# Minibinder variants against a Vibrio aestuarianus epimerase

The target is a dTDP-4-dehydrorhamnose 3,5-epimerase family protein from Vibrio aestuarianus.

Target sequence: MQIKKTKFEGLFIIKMNAFEDDRGSLTKFWLKNDLSEVMSECEEAYFSYSKSKTFRGLHYQSAGKAQGKYIVCVNGNVLDVAVDLRPNSATFGEVFLYDLCENSKEALYIPEGFAHGFYSYTKSIVLNLSNSKYSPGDELCFLWSSISALNNLDVQNISAKDTNGLILREYLNEISNSRS

Starting binder sequence: ERLRRLVARAGKPRSREEFVENLAFLRQVERQRAGARARGEDPEEYLASMGFSPRMQELLRRYLAAQ

Predicted complex (target, then binder):
């Protein structure tokens, strides 16, 4: 596996190995020894099915329940979205956007301290590995449309919870004020 | 501003970070309640369905008691 750094410290793009023949392909998406410096353990694994033009997130679990996530689009095509909420980060408040599709053979590692979500261009299946347990009652939710980079998305499917999320800039301002 | 004062009255946050997290959680509760009202739903029944952890339930109880 090849691990590519981004400007976001600890956020990685992983090129997965695929074995192809006349029957199709086999992709190994997780290899412990290759990924030990990315995510040392997995507490929970799940996948989601999303209709076309669905937004899920953005979700953030606080420091006591912080989550690192390993993300694979196994079917379809999504825009993956992450926001750096780490107060001391050089990229604090900046937005990471990345297209994942079933044929790219790429995965993302989103480290703890990010709000995370995605938009499905087409019906999509997204696989998640996490280093901590999902705790939906404890997470903060940020409204996708409060992020200017996402203003052009045609979101047709979104949960009541995600529709009524926080305004990102207001939260960032609270963090900045708490540091003075 | 009203919520900032209520968070301060509701308890003794152990740090500035805890204050910001508590404020964000309570702001989220208010936005979720408003969304339920806009959909014609009972906001308290909607909140109960969201499955808050014991820690968040305790924060909400302390916040309501401080109002």
């Amino acid at each position: 596996m090849q691990i590519k750094k981004t400007k976001f410290e600890g956020l990685f793009i992983i090129k997965m190995n695929a074995f192809e023949d006349d029957r199709g392909s086999l992709t190994k998406f997780w290899l412990k020894n290759d990924l030990s410096e990315v995510m040392s353990e997995c507490e929970e694994a799940y996948f989601s099915y999303s209709k076309s033009k669905t937004f899920r997130g953005l979700h953030y679990q606080s420091a006591g329940k912080a989550q690192g996530k390993y993300i694979v689009c196994v079917n379809g095509n999504v825009l993956d979205v992450a926001v750096d909420l780490r107060p001391n980060s050089a990229t604090f408040g900046e937005v990471f956007l990345y297209d994942l599709c079933e044929n790219s053979k790429e995965a993302l590692y989103i480290p703890e301290g990010f709000a995370h979500g995605f938009y499905s261009y087409t019906k999509s299946i997204v696989l998640n590995l996490s280093n901590s347990k999902y705790s939906p009652g404890d997470e903060l939710c940020f409204l996708w449309s409060s992020i200017s980079a996402l203003n052009n998305l045609d979101v047709q499917n979104i949960s009541a919870k995600d529709t009524n999320g926080l305004i990102l800039r207001e939260y960032l301002n609270e963090i900045s004020n708490s540091r003075s | 501003e009203r919520l900032r004062r209520l968070v301060a009255r509701a308890g003794k946050p152990r740090s500035r970070e805890e204050f910001v997290e508590n404020l964000a959680f309570l702001r989220q509760v208010e936005r979720q309640r408003a969304g339920a009202r806009a959909r014609g739903e009972d906001p308290e029944e909607y909140l109960a369905s969201m499955g808050f952890s014991p820690r968040m339930q305790e924060l909400l109880r302390r916040y309501l008691a401080a109002q």

All structures and binding changes here are computed predictions, with no measurement behind them.

## Gln32Leu, Gly35Lys, Arg39Ala

Binder Gln32 hydrogen-bonds to the backbone of target Lys161 and Asn164, while Gly35 and Arg39 only graze the target. The variant is predicted to bind much more weakly. It docks differently, and none of the new residues holds a contact. Leucine's side chain cannot hydrogen-bond, which may cost the binder an anchor.

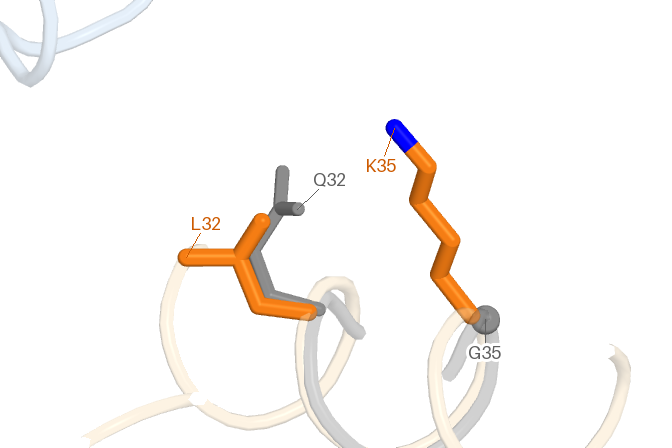
Gln32Leu and Gly35Lys in overlaid structures, with old side chains gray, new ones orange and no target residue (blue elsewhere) near enough to draw. These views use one predicted model apiece and draw its polar contacts as dashes; the text follows the consensus of the predictions, so the two can differ.

## Val20Leu, Leu23Phe, Tyr46Asn

On binder helix 2, Val20 rests against target Tyr171 and Glu174, and Leu23 against Glu174. Binder Tyr46 touches target Ala160 and bonds to the Lys161 backbone. These changes are predicted to diminish binding sharply. Leu20 moves to target Ser178, Asn46 loses contact, and although Phe23 still meets Glu174, binder Arg27 loses its salt bridge there. Asparagine is probably too short to replace tyrosine.

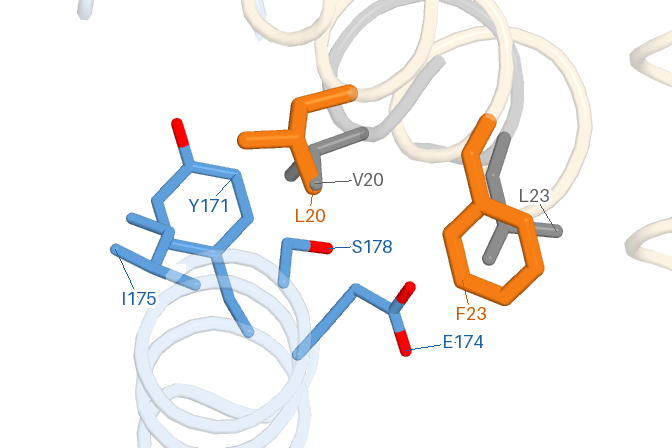
Val20Leu and Leu23Phe beside target Tyr171, Glu174, Ile175 and Ser178.

## Arg2Leu, Gln28Met, Leu59Ile

Binder Arg2 and Leu59 have no lasting target contact. Gln28 bonds to the backbone of target Glu139 and Cys141 and lies against Leu140 and Leu166. Predicted binding is far weaker, and the variant cannot be placed reliably, leaving no contacts to explain why.

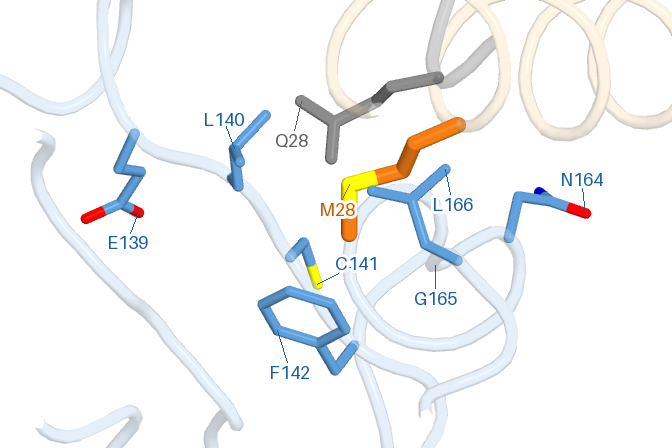
Gln28Met, overlaid on the parent near target Glu139, Leu140, Cys141 and Leu166.

## Glu21His, Leu23Arg, Arg27Glu

Binder Glu21 touches target Ser62, Leu23 touches target Glu174, and Arg27 forms a salt bridge with that glutamate. This variant is predicted to bind much more weakly and has no dependable docking position. Reversing the charge at 27 plausibly turns attraction into repulsion, though that change is not isolated.

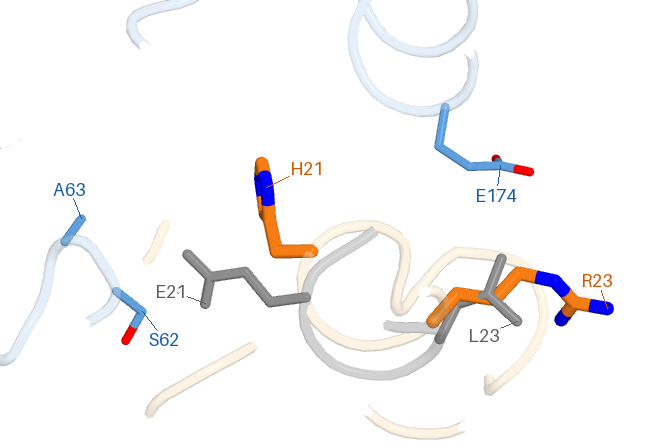
Glu21His and Leu23Arg, overlaid on the parent near target Ser62, Ala63 and Glu174.

## Arg16Gln, Glu21Arg, Ala24Leu

Binder Arg16 meets target Ser178, Glu21 meets Ser62, and Ala24 sits against Leu140 and Tyr171. Together the changes are predicted to diminish binding. The binder reorients: Gln16 keeps Ser178, but Arg21 reaches target Leu140, and Leu24 lies on Glu170 and Tyr171. The new side chains may fit the original arrangement poorly.

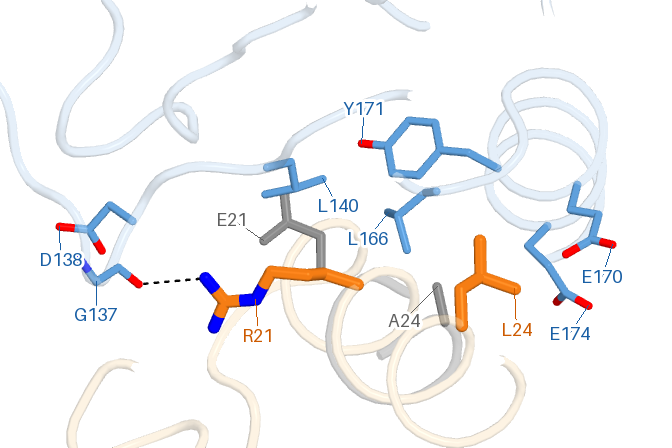
Ala24Leu and Glu21Arg in overlaid structures, with target Leu140, Glu170 and Tyr171.

## Ala24Ser, Met50Leu, Met56Arg

Binder Ala24 contacts target Leu140 and Tyr171, Met50 contacts Lys161, and Met56, on helix 4, contacts Asp138. The variant is predicted to bind more tightly and becomes the parent sequence. Ser24 keeps the same neighbors and Leu50 loses contact, while Arg56 adds hydrogen bonds to the backbone of target Asp138 and Glu139. Arginine, a long, positive hydrogen-bond donor, suits this acidic loop and likely contributes. Binder Ser53 also gains a backbone bond to target Gly137.

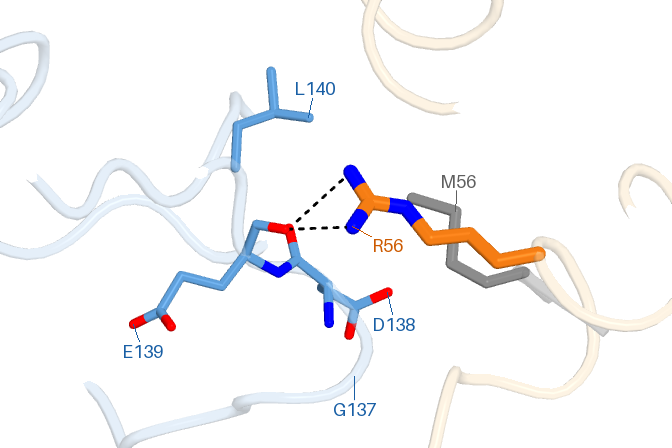
Met56Arg beside the target loop from Gly137 to Leu140.

## Arg16Tyr, Glu21Ala, Ser53Arg

Binder Arg16 touches target Ser178, Glu21 now hydrogen-bonds to Ser62, and Ser53 bonds to Gly137 and Asp138. The variant is predicted to bind far more weakly. Tyr16 gains a bond to the target Glu174 backbone, but Ala21 touches nothing and Arg53 brings its positive charge near target Lys65. Binder Arg56 also loses its hold on Asp138 and Glu139, suggesting that a bulky residue at 53 disturbs the fit to that loop.

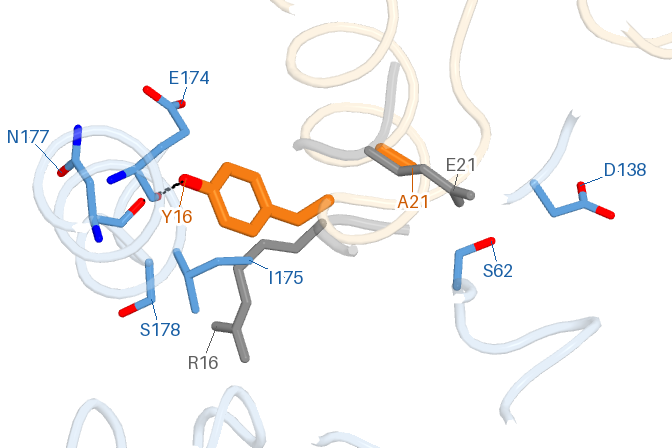
Arg16Tyr and Glu21Ala with target Ser62, Glu174, Asn177 and Ser178.

## Glu21Asp, Ser24Met, Gln28Met

Binder Glu21 bonds to target Ser62, and Ser24 touches Leu140 and Tyr171. Gln28 lies against target Leu140 and Leu166 and bonds to the Cys141 backbone. This set is predicted to boost binding, and all three changes enter the parent sequence.

Asp21 still touches Ser62, without the hydrogen bond. Met24 spreads across target Leu166, Tyr171 and Glu174, while Met28 covers Leu140, Cys141 and Leu166. Two flexible, nonpolar side chains probably fill this largely hydrophobic patch better. Gln28Met also appeared in a variant predicted to be far weaker, so its effect may depend on the accompanying changes.

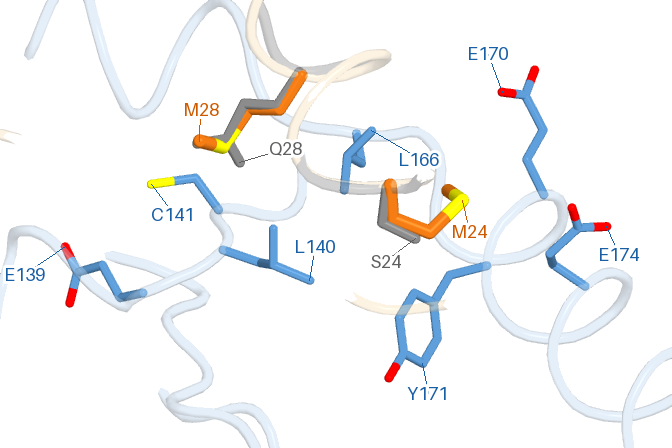
Gln28Met and Ser24Met against target Leu140, Cys141, Leu166, Tyr171 and Glu174.

## Arg4Glu, Arg16Glu, Leu23Glu

Binder Arg4 forms a salt bridge with target Glu174, Leu23 leans on the same residue, and Arg16 touches Ser178. The changes are predicted to diminish binding greatly. The binder shifts, Glu4 and Glu23 make no stable contact, and Glu16 only brushes Ser178. Added negative charge around target Glu174 is the likely problem.

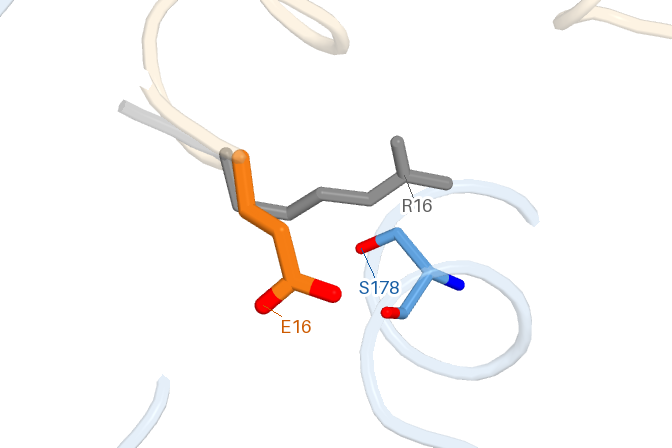
Arg16Glu beside target Ser178.

## Glu17Arg, Met28Phe, Arg56Lys

Binder Glu17 grazes target Ala63 and Pro87, Met28 covers the Leu140 patch, and Arg56 bonds to the Asp138 and Glu139 backbone. This variant is predicted to bind more weakly. Arg17 remains marginal, and Phe28 extends to target Lys161 and Gly165, while binder Gln32 stops packing against Asn164. Lys56 keeps the positive charge yet only skims the loop, suggesting that arginine's shape and hydrogen-bonding groups matter.

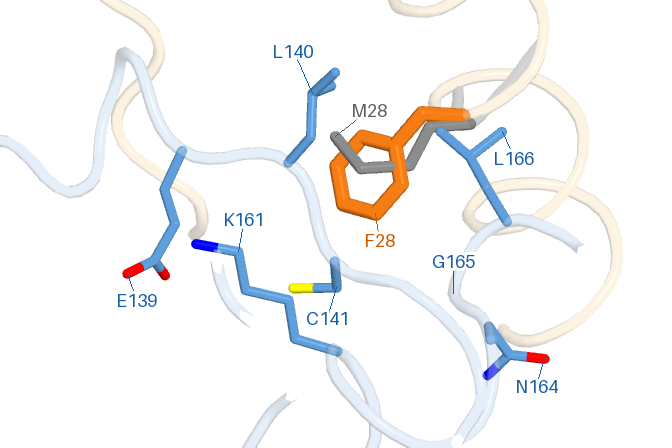
Met28Phe among target Leu140, Cys141, Lys161, Gly165 and Leu166.

## Glu1Asp, Asn22Leu, Ser49Thr

None of these binder positions holds a steady contact with the target. The variant is predicted to bind more tightly and is the new parent sequence. The new residues also stay off the interface, although binder Arg56 gains a bond to the target Gly137 backbone. Direct contacts at the changed sites do not explain the gain.

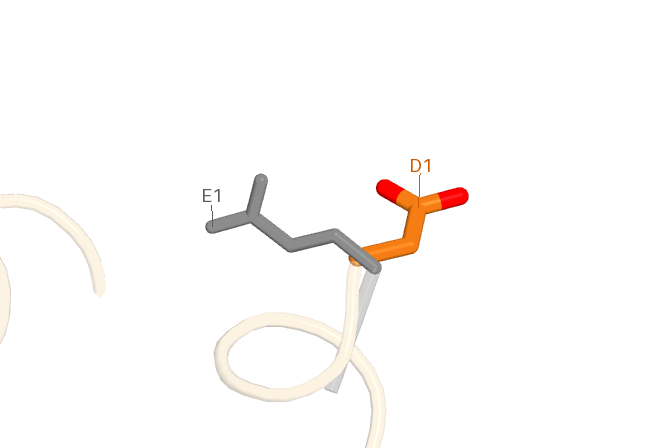
Glu1Asp, with no target residue near enough to draw.

## Glu17Asp, Phe52Met, Arg56Gln

Binder Glu17 now bonds to the target Ala63 backbone, Phe52 grazes Gly137, and Arg56 bonds to the backbone from Gly137 to Glu139. A large loss of binding is predicted. The shorter Asp17 loses contact, Met52 stays peripheral, and Gln56 holds only Gly137. Binder Ser53 also loses its bonds to the loop, so positions 53 and 56 may support each other.

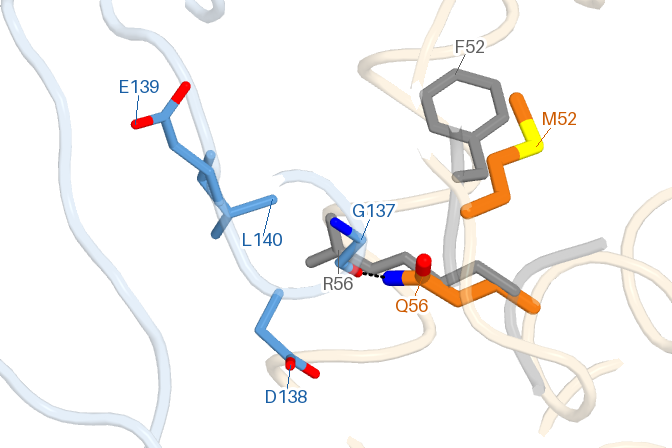
Arg56Gln and Phe52Met beside target Gly137 to Leu140.

## Asp21Glu, Leu23Phe, Arg56Gln

Binder Asp21 touches target Ser62, Leu23 touches Glu174, and Arg56 grips Gly137 to Glu139. These changes are predicted to diminish binding. Glu21 gains bonds to target Tyr60 and Ala63, but two earlier patterns recur. With Gln56, binder Ser53 loses its loop bonds. With Phe23, binder Arg27 loses its salt bridge to target Glu174, perhaps through crowding by the ring.

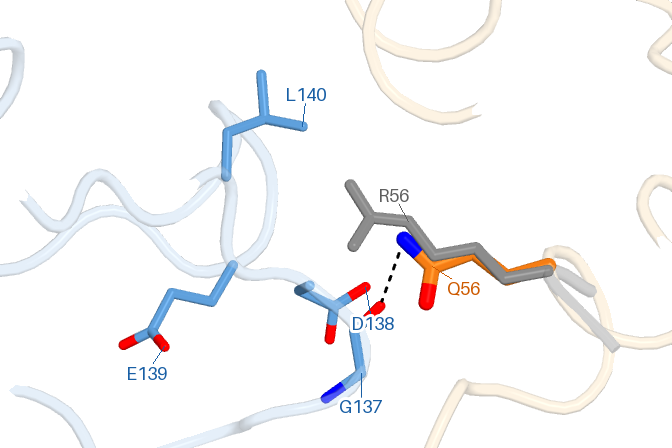
Arg56Gln beside target Gly137, Asp138, Glu139 and Leu140.

## Met24Pro, Arg31Asn, Ser53Arg

Binder Met24 fills the patch around target Tyr171, and Ser53 bonds to Gly137 and Asp138. Arg31 lies along target Gly165 to Ile167, bonding to the Gly165 backbone. The variant is predicted to bind much more weakly, and no reliable complex emerges. Proline may distort helix 2, asparagine lacks arginine's reach, and Arg53 has already accompanied a large predicted loss.

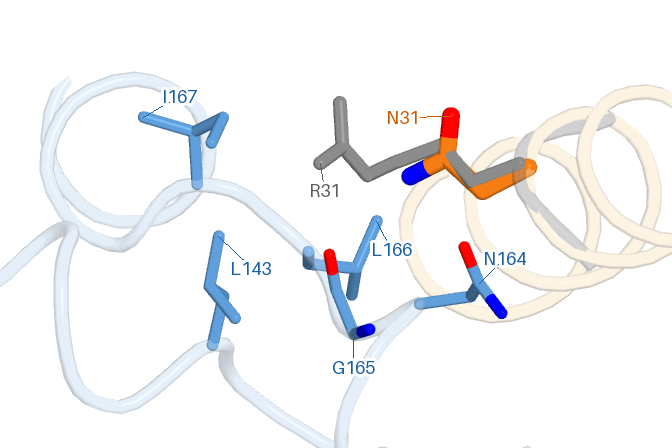
Arg31Asn, overlaid on the parent near target Asn164, Gly165, Leu166 and Ile167.

## Arg16Gln, Phe52His, Arg56Phe

Binder Arg16 now bonds to the target Ser178 backbone, Phe52 grazes Gly137, and Arg56 bonds along Gly137 to Glu139. The variant is predicted to bind more weakly. Gln16 touches Ser178 without the bond, His52 remains marginal, and Phe56 rests on Gly137 and Asp138. Its ring cannot replace arginine's hydrogen bonds, which probably contributes to the loss.

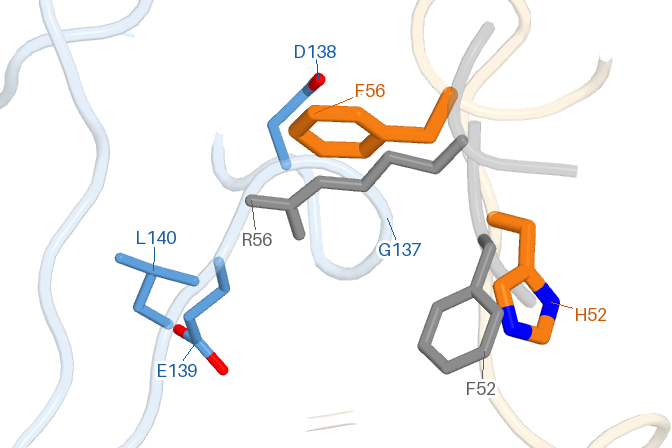
Arg56Phe and Phe52His beside target Gly137 to Leu140.

## What the predictions favor

The best design carries Glu1Asp, Glu21Asp, Asn22Leu, Ala24Met, Gln28Met, Ser49Thr, Met50Leu and Met56Arg, and is predicted to bind much more tightly than the start.

Final binder sequence: DRLRRLVARAGKPRSREEFVDLLMFLRMVERQRAGARARGEDPEEYLATLGFSPRRQELLRRYLAAQ

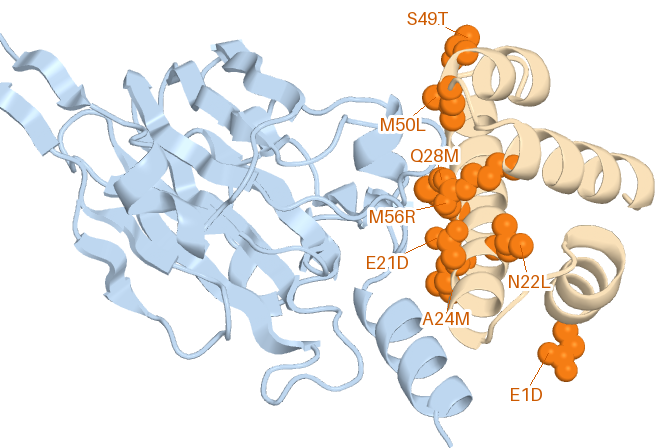
The final complex, with the target pale blue, the binder pale orange and side chains that differ from the start as orange spheres.

Every variant combines changes, so preferences at single positions are inferences. On binder helix 2, the predictions favor flexible, nonpolar methionines at 24 and 28 over target Leu140, Cys141, Leu166 and Tyr171. Around target Glu174, they favor arginines at binder positions 4 and 27, with aliphatic Val20 and Leu23 alongside.

Polar side chains that reach the target's backbone hold the edges: binder Arg16 at Ser178, Glu17 at Ala63, Arg31 at Gly165, and Gln32 and Tyr46 around Lys161. The target's acidic Gly137 to Glu139 loop is best matched by a small serine at binder position 53 and arginine at 56.

The predictions argue against acidic residues facing target Glu174, phenylalanine at binder position 23, proline within helix 2, arginine at 53, and lysine, glutamine or phenylalanine in place of Arg56.